The target is an oxidoreductase from Pseudomonadota, probably involved in sulfite reduction, or one domain of it: MDKVIIDGAIVDNLWRRLEGESLENALPEGKIIVPLAYWQANRDTLIARGEVAVWLAPGEEPRDLEDDLQQLPLIAIHFPAFKDGRGYSYARELRTRYGFKGEIRATGDVLRDQLFYLQRCGFNAFEIRSDRSIEDALAGLKDFTVSYQGDVMDPRPIYRRA

The starting binder is a nanobody: DVQLVESGGGLVQAGGSLRLSCAASGFTFSSPFEYWGRQAPGKGREWVSGIFLDLGELAYASSVKGRFTISRDNAKNTLYLQMNNLKPEDTALYYCVKFVLEYDEDDGILDAHIYWGQGTQVTVSS

Structure prediction before any mutation:
């Protein structure tokens, strides 16, 4: 069965992502992840149903879910290419600006050496491509030492960032 | 446009030292996240050490802690990796990675792009 890394453990993926024609009929039972537009169009019904999460396509932003965060157990963020960095900032914003405490799941095109940094930005769940070892990916996440260097280097960015 | 150029690789005997540099060119004042990765022949990419400028943190893979030191020269916009007590297992192509944000005062983050350098070869002989 399909596997996912959640909070440092390999577990069964209990969430089924729905898109396209699969949304035209009765929704399957169990935990589902729906596109943002579908959530917005069917919000009250989906809240009443429960066990619904939202999938953000490339370029869709957390602010479009600001009023719904208490209703959502999971937000999935899709990476269309490994060099697209927007998802890192969206996860950071969900955790720091909006205080989202649910699962933030990375999907799509991410490289093994990016996973640690994704975790530092707020992701706690990772869907690993089927052509890659999920055990190797987990090993890459676990074995790091973090420290402060005595003085902080000068981080004056072009943009305001605390 | 941002370009990353690594240098400082080469052939060194076990126990030796090398200092890698990653110079960034283009119009970028800072990057909140920068790191070194490596790829040994026949193996996947491995994260080695990073600087999290927005958190004031440094991180090292367990395999290099105590031997490698990451640092940055803001004036030169250059990331460094001082590698001491090198082992044959450290043989790899070392590349730097920088996360660059475009920011708008009114709308926040407009775009975010991750740049990879081409890498510099480090070969450690026994």
């Amino acid at each position: 069965m399909d596997k996912v890394i959640i909070d440092g453990a390999i577990v069964d993926n209990l969430w089924r992502r729905l898109e396209g024609e699969s949304l035209e009929n009765a929704l399957p039972e169990g935990k589902i992840i729906v596109p943002l537009a579908y959530w917005q169009a069917n919000r009250d019904t989906l809240i009443a149903r429960g066990e619904v999460a939202v999938w953000l396509a490339p370029g869709e932003e957390p602010r479009d879910l600001e009023d719904d965060l208490q209703q959502l157990p999971l937000i999935a963020i899709h990476f269309p290419a490994f060099k697209d960095g927007r998802g890192y900032s969206y996860a950071r914003e969900l955790r720091t600006r909006y205080g989202f405490k649910g699962e933030i799941r990375a999907t799509g095109d991410v490289l093994r050496d990016q996973l640690f940094y994704l975790q530092r930005c707020g992701f706690n769940a990772f869907e690993i491509r089927s052509d890659r070892s999920i055990e190797d990916a987990l090993a890459g996440l676990k074995d790091f030492t973090v420290s402060y260097q005595g003085d902080v280097m000068d981080p004056r960015p072009i943009y305001r960032r605390a | 446009d941002v370009q990353l150029v690594e240098s400082g690789g080469g052939l060194v005997q076990a126990g030796g030292s090398l200092r890698l540099s990653c110079a960034a060119s283009g119009f970028t004042f800072s990057s909140p996240f920068e790191y070194w990765g490596r790829q040994a022949p026949g193996k996947g990419r491995e994260w080695v050490s990073g600087i999290f400028l927005d958190l004031g943190e440094l991180a090292y893979a367990s395999s290099v802690k105590g031997r490698f030191t990451i640092s940055r020269d803001n004036a030169k916009n250059t990331l460094y990796l001082q590698m001491n007590n090198l082992k044959p297992e450290d043989t790899a192509l070392y590349y730097c990675v920088k996360f660059v944000l475009e920011y708008d005062e009114d709308d926040g983050i407009l775009d975010a792009h991750i740049y990879w350098g081409q890498g510099t070869q480090v070969t450690v002989s026994s």

The site combines helical residues, including Tyr88, Arg92, Asp113, Phe116, Tyr117 and Arg120, with a strand from Phe144 to Ser147 and nearby loops. The nanobody meets it with all three CDR loops and part of its framework. Numbering is sequential along each chain, with no antibody scheme. Nothing here was measured: structures and effects on binding are all predictions.

## Position 54

What happens on swapping the binder's Asp54 to Arg? Predicted affinity is far lower, and the starting design stays. In CDR2, Asp54 forms a salt bridge with the target's Arg92. The mutant cannot be placed reliably, plausibly because the swap replaces that attraction with two positive charges side by side.

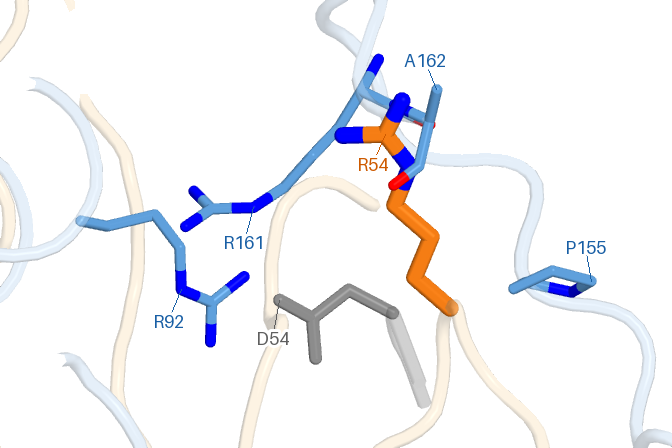
Asp54 to Arg overlaid on the earlier pose near Arg92 and Arg161, with the old side chain gray, the new one orange and target residues blue. These views use one predicted model apiece and draw its polar contacts as dashes; some don't hold up in repeat predictions, and the text doesn't count them.

## Positions 52 and 54

How do Phe52 to Tyr and Asp54 to Ser fare together in CDR2? The pair comes out far behind in the prediction and is dropped. Phe52 lies against the target's Phe116, Tyr117 and Arg120. An added hydroxyl may crowd that pocket, while serine gives up the charge facing Arg92. With no dependable pose, either swap could be responsible.

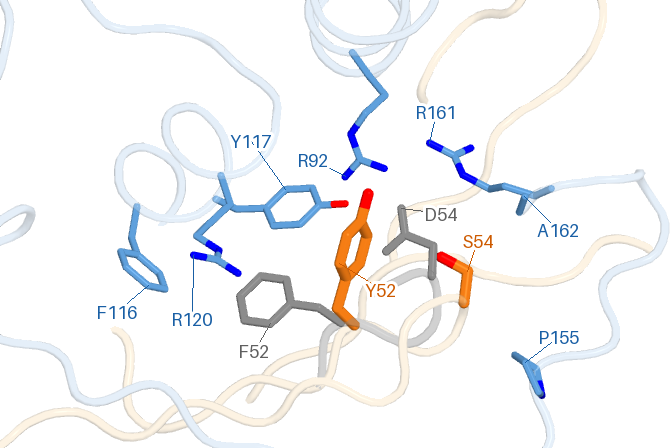
Phe52 to Tyr and Asp54 to Ser overlaid on the earlier pose, near Arg92, Phe116, Tyr117 and Arg120.

## Position 52

What about Phe52 to Leu alone? The modelled interface improves, making this the best design so far. Leucine still touches the target's Tyr117 and Arg120, though it loses Phe116. The contacts alone do not explain the gain, but a smaller hydrophobic side chain may fit more easily against this helix.

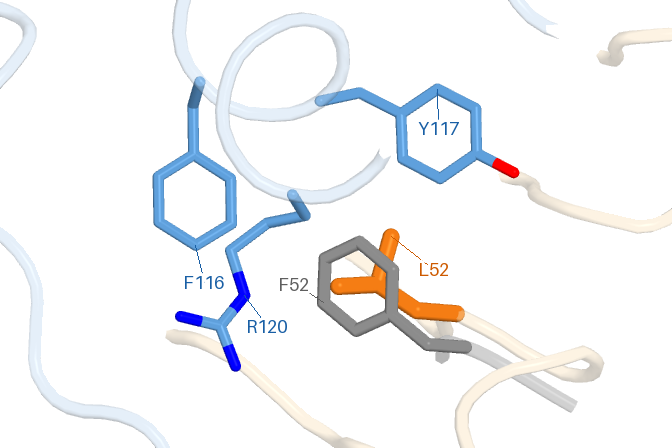
Phe52 to Leu beside Phe116, Tyr117 and Arg120.

## Positions 99 and 114

What follows from Phe99 to Met with Ile114 to Thr, both in CDR3? The combination is computed to be highly unfavorable and is set aside. Phe99 rests on the target's Gly85. Ile114 covers Lys83, Gly85 and Tyr88 and makes a backbone hydrogen bond with Lys83. Losing a ring and some hydrophobic surface may loosen this patch, but the mutant's placement is too uncertain to tell.

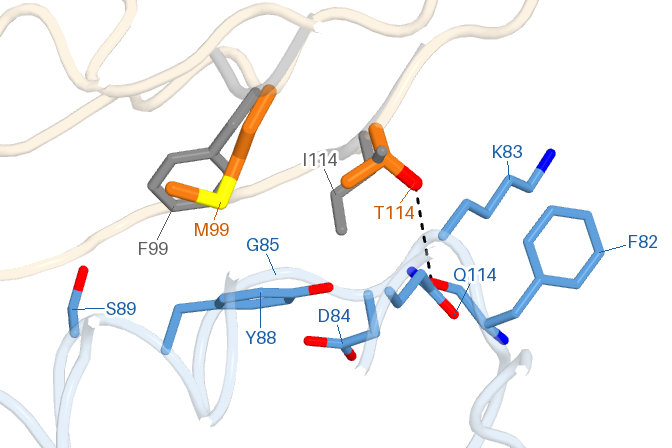
Phe99 to Met and Ile114 to Thr near Lys83, Gly85 and Tyr88.

## Position 58

What does Leu58 to Gln do in CDR2? The mutant is inferior by the score and is not kept. Leu58 touches the target's Gln149 and pairs its backbone with Ser147, whereas glutamine holds no lasting contact. The binder shifts, gaining some contacts but losing framework packing of Arg45 on Asp113 and Trp47 on Phe116. Leucine may help seat the loop along the target's strand.

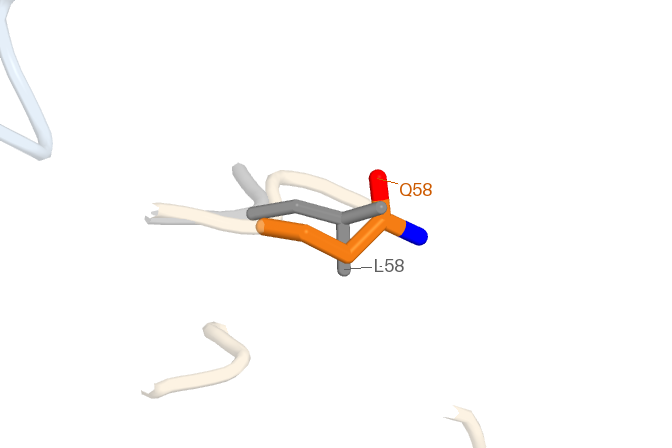
Leu58 to Gln with the old binder overlaid on the new pose and no target residue near enough to draw.

## Positions 99 and 112

How does CDR3 take Phe99 to Leu with Ala112 to Ser? Predicted affinity is lower, so neither is carried forward. Leu99 still touches the target's Gly85. Ser112 hydrogen-bonds to the backbone of Gly85 and Arg86, replacing alanine's backbone-to-backbone bond with Gly85. Elsewhere, the binder's Tyr-flanked framework residue Trp116 leaves Asp113, and Phe33 reaches Cys121. The new polar bonds may not repay the cost of stripping water from a hydroxyl, though the lost ring could also matter.

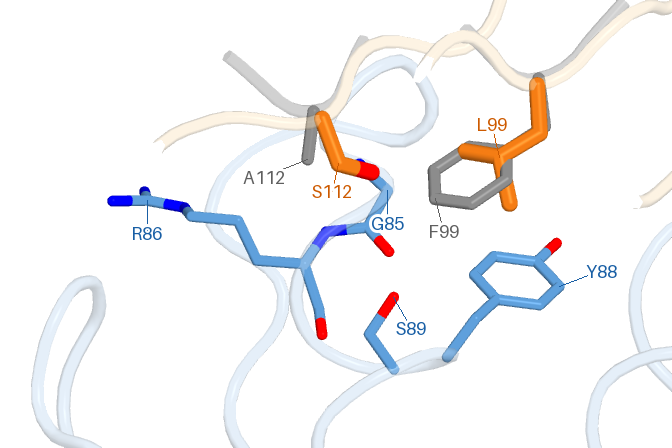
Phe99 to Leu and Ala112 to Ser near Gly85, Arg86 and Tyr88.

## Positions 33 and 55

What comes of Phe33 to Tyr in CDR1 with Leu55 to Phe in CDR2? The mutant comes out ahead in the prediction and becomes the best design so far. Tyr33 keeps the target's Tyr117 but lets go of Tyr88. Phe55 retains leucine's contacts with Arg92 and Arg120 and adds Tyr117. The binder's Phe99 moves from Gly85 to Tyr117, and Leu52 reaches Phe116. Aromatic rings pack well against both tyrosine and arginine, which may explain the gain, but neither swap can claim it alone.

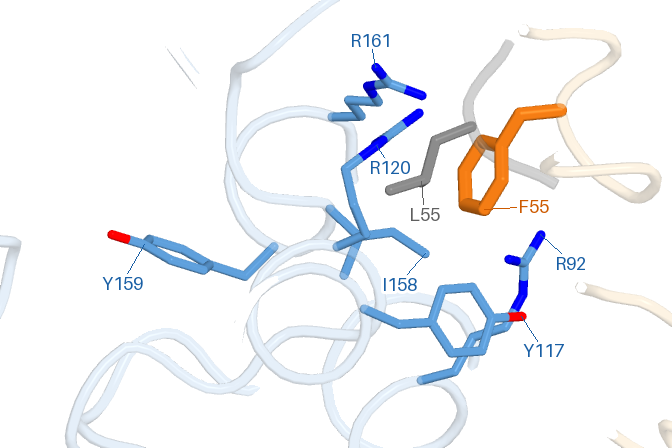
Leu55 to Phe beside Arg92, Tyr117 and Arg120.

## Positions 33 and 52

What if Tyr33 to Leu accompanies Leu52 to Phe? The modelled interface deteriorates sharply, and both swaps are discarded. Leu33 still meets the target's Tyr117, but Phe52 touches only Arg120, losing Phe116 and Tyr117. This fits the earlier preference for leucine at 52, although removing the ring at 33 may contribute.

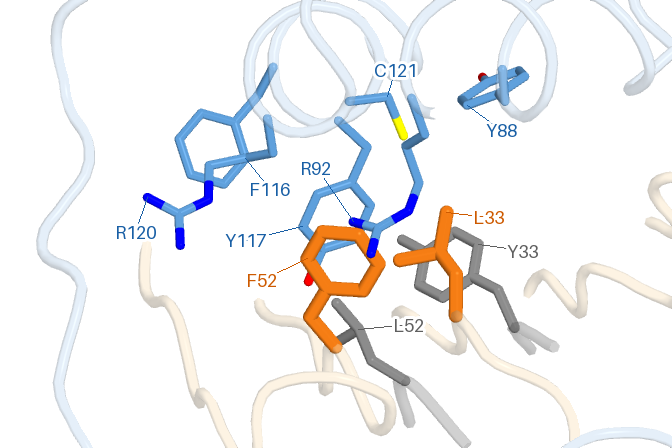
Tyr33 to Leu and Leu52 to Phe near Phe116, Tyr117 and Arg120.

## Positions 33 and 54

How do Tyr33 to Thr and Asp54 to Tyr compare? They are far inferior by the score and are left behind. Thr33 stays on the target's Tyr117. Asp54 by now only grazes Arg92 and Tyr117, while Tyr54 lies against Arg92 and bonds to it through its own backbone. However, the binder's Tyr35 loses its packing on Asp113, and Leu52 leaves Arg120. Moving bulk from one loop to the other may disturb these neighbors.

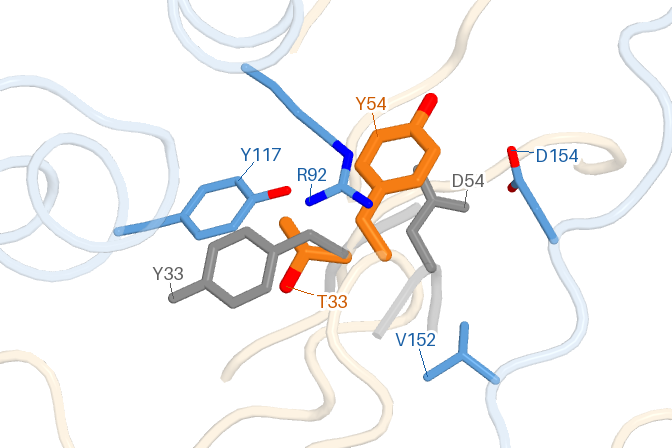
Tyr33 to Thr and Asp54 to Tyr near Arg92 and Tyr117, with the old binder overlaid on the new pose.

## Position 35

What is the effect of Tyr35 to Arg in CDR1? It is computed to be strongly unfavorable, so tyrosine stays. Arginine turns a hydrogen bond with the target's Asp113 into a salt bridge, but the binder shifts. Its Arg45 and Tyr95 lose their contacts with Asp113, and Trp47 leaves Phe116, while CDR3 picks up Tyr159. The salt bridge seems a poor trade for the network already surrounding Asp113.

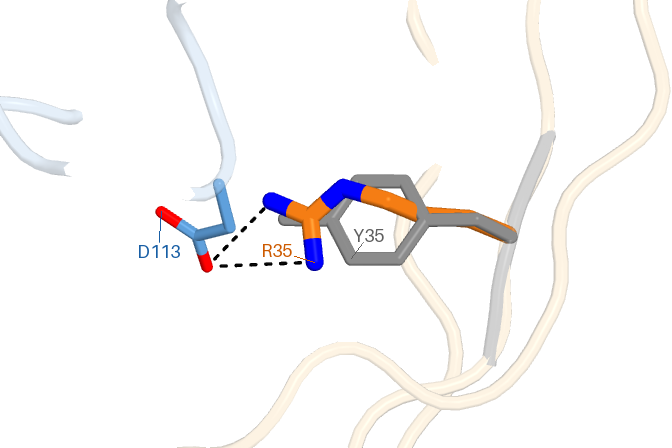
Tyr35 to Arg beside Asp113, with the old binder overlaid on the new pose.

## Position 56

Does Gly56 to Asn matter in CDR2? Predicted affinity is about the same, and glycine is retained. Glycine has no persistent partner, whereas asparagine touches the target's Met153 and hydrogen-bonds with the backbones of Gln149 and Asp154. These added contacts bring no clear gain, perhaps because they replace bonds to water.

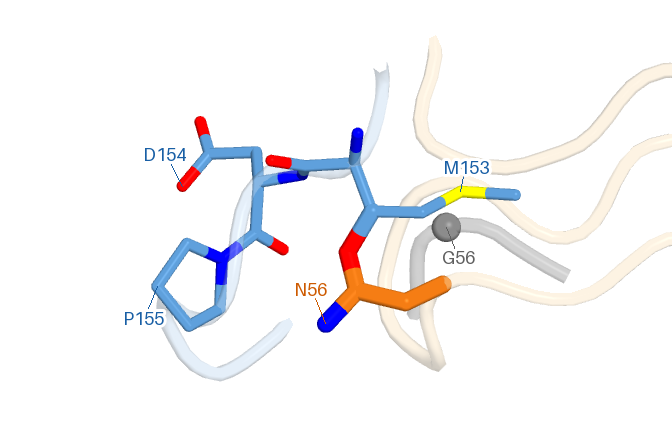
Gly56 to Asn near Met153 and Asp154, with the old binder overlaid on the new pose.

## Positions 55 and 99

Where do Phe55 to Leu and Phe99 to Asp lead? The mutant comes out roughly level in the prediction and is not adopted. It takes a different pose: position 55 leaves the target's Arg92, Tyr117 and Arg120 for Glu61, and position 99 trades Tyr88 and Tyr117 for a salt bridge with Arg92. The tie therefore says little about whether the original pose tolerates these swaps.

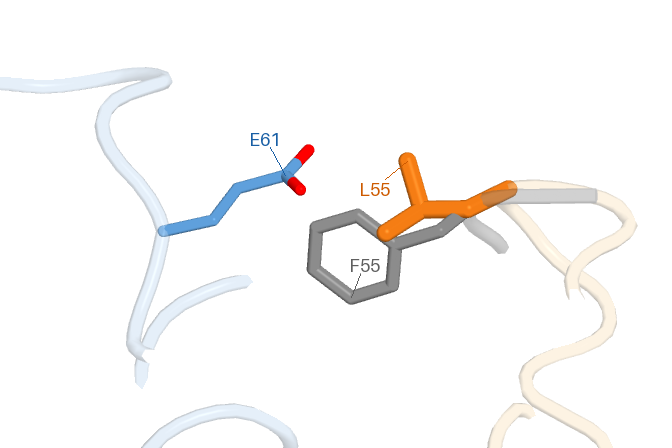
Phe55 to Leu near Glu61, with the old binder overlaid on the new pose.

## Positions 58 and 114

What about Leu58 to Pro with Ile114 to Met? Predicted affinity is much lower, no trustworthy pose emerges, and the pair is rejected. In the best design so far, Leu58 touches the target's Met153, and Ile114 sits on Lys83, Gly85 and Tyr88. Proline restricts the backbone and cannot donate a hydrogen bond, while methionine lacks isoleucine's compact branching. Either could unsettle the fit.

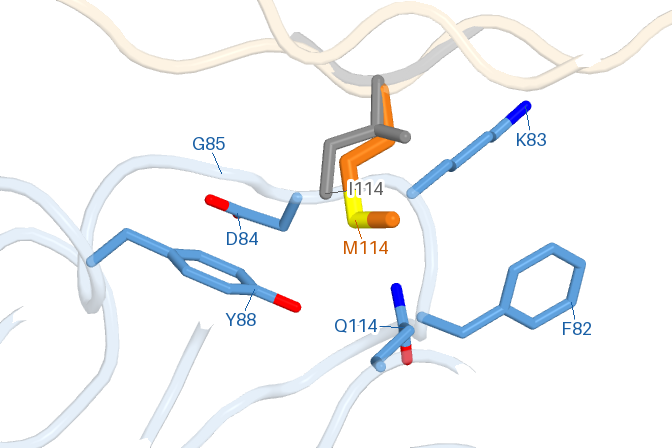
Ile114 to Met overlaid on the earlier pose, near Lys83, Gly85 and Tyr88.

## Positions 99 and 103

How does CDR3 respond to Phe99 to Tyr with Tyr103 to Glu? The mutant is superior by the score and becomes the best design so far. Tyr99 preserves the packing on the target's Tyr88 and Tyr117 and adds a hydrogen bond to Tyr88. Tyr103 has no stable contact, and Glu103 only brushes Ile158 and Tyr159. The binder's His113 loses Lys83. The new hydroxyl is a plausible source of the gain, but it is not tested alone.

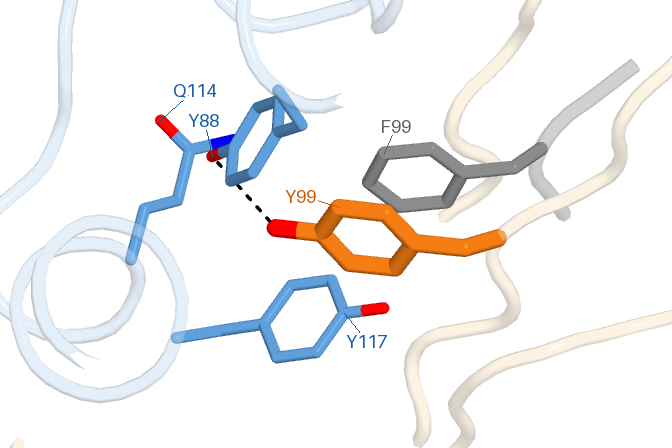
Phe99 to Tyr beside Tyr88, Gln114 and Tyr117.

## Positions 109 and 111

What happens with Ile109 to Trp and Asp111 to Tyr in CDR3? The modelled interface deteriorates greatly, and neither swap is kept. The original residues lightly touch the target's Ser89 and Arg86, respectively, and neither new ring finds a steady partner. The binder shifts, losing a hydrogen bond from Ser62 to Asp143 and the packing of Ala112 on Arg86. The added bulk may reshape the loop.

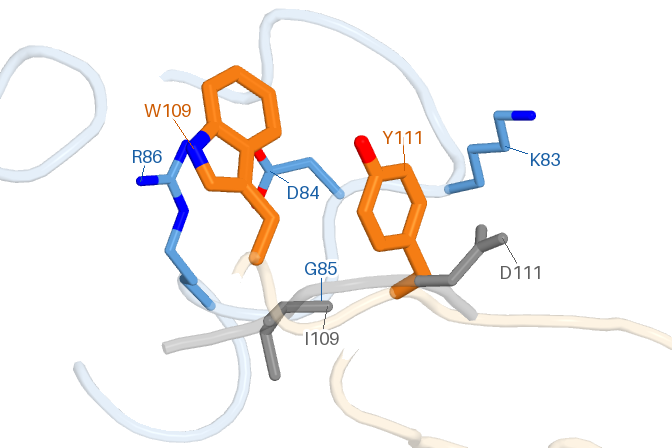
Ile109 to Trp and Asp111 to Tyr near Gly85 and Arg86, with the old binder overlaid on the new pose.

## The resulting design

The best design overall carries Phe33 to Tyr, Phe52 to Leu, Leu55 to Phe, Phe99 to Tyr and Tyr103 to Glu. It comes out far ahead of the start in the prediction, with a confidently modelled interface.

Its sequence is: DVQLVESGGGLVQAGGSLRLSCAASGFTFSSPYEYWGRQAPGKGREWVSGILLDFGELAYASSVKGRFTISRDNAKNTLYLQMNNLKPEDTALYYCVKYVLEEDEDDGILDAHIYWGQGTQVTVSS

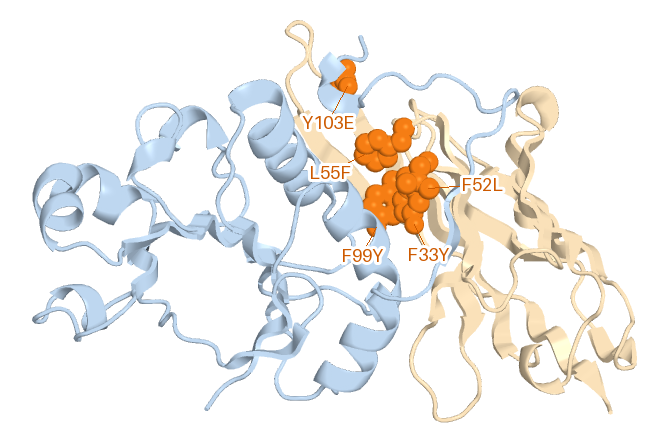
The final complex, with the target pale blue, the binder pale orange and the changed side chains as orange spheres.

## What the target wants

The predictions favor a close hydrophobic fit around the target's Phe116, Tyr117 and Arg120, with leucine at binder position 52, the only gain traced to a single swap. Aromatic residues at 33, 55 and 99 appear to suit the surface around Tyr88, Arg92 and Tyr117, and Tyr99 also hydrogen-bonds to Tyr88. Acidic side chains fit nearby: the binder's Glu57 pairs with Arg120, and Asp54 ends up hydrogen-bonded to Tyr117.

They also favor preserving the surrounding anchors. The binder's Tyr35, Arg45, Trp47 and Tyr95 gather around Asp113. Leu58, Tyr60 and Ser62 make backbone bonds along the target's Asp143 to Ser147, while Ala112 and Ile114 do the same with Gly85 and Lys83.

The predictions argue against arginine at 35 or 54, glutamine at 58, and large rings at 109 and 111 together. A new salt bridge or hydrogen bond is no guarantee of higher predicted affinity, especially when established contacts give way.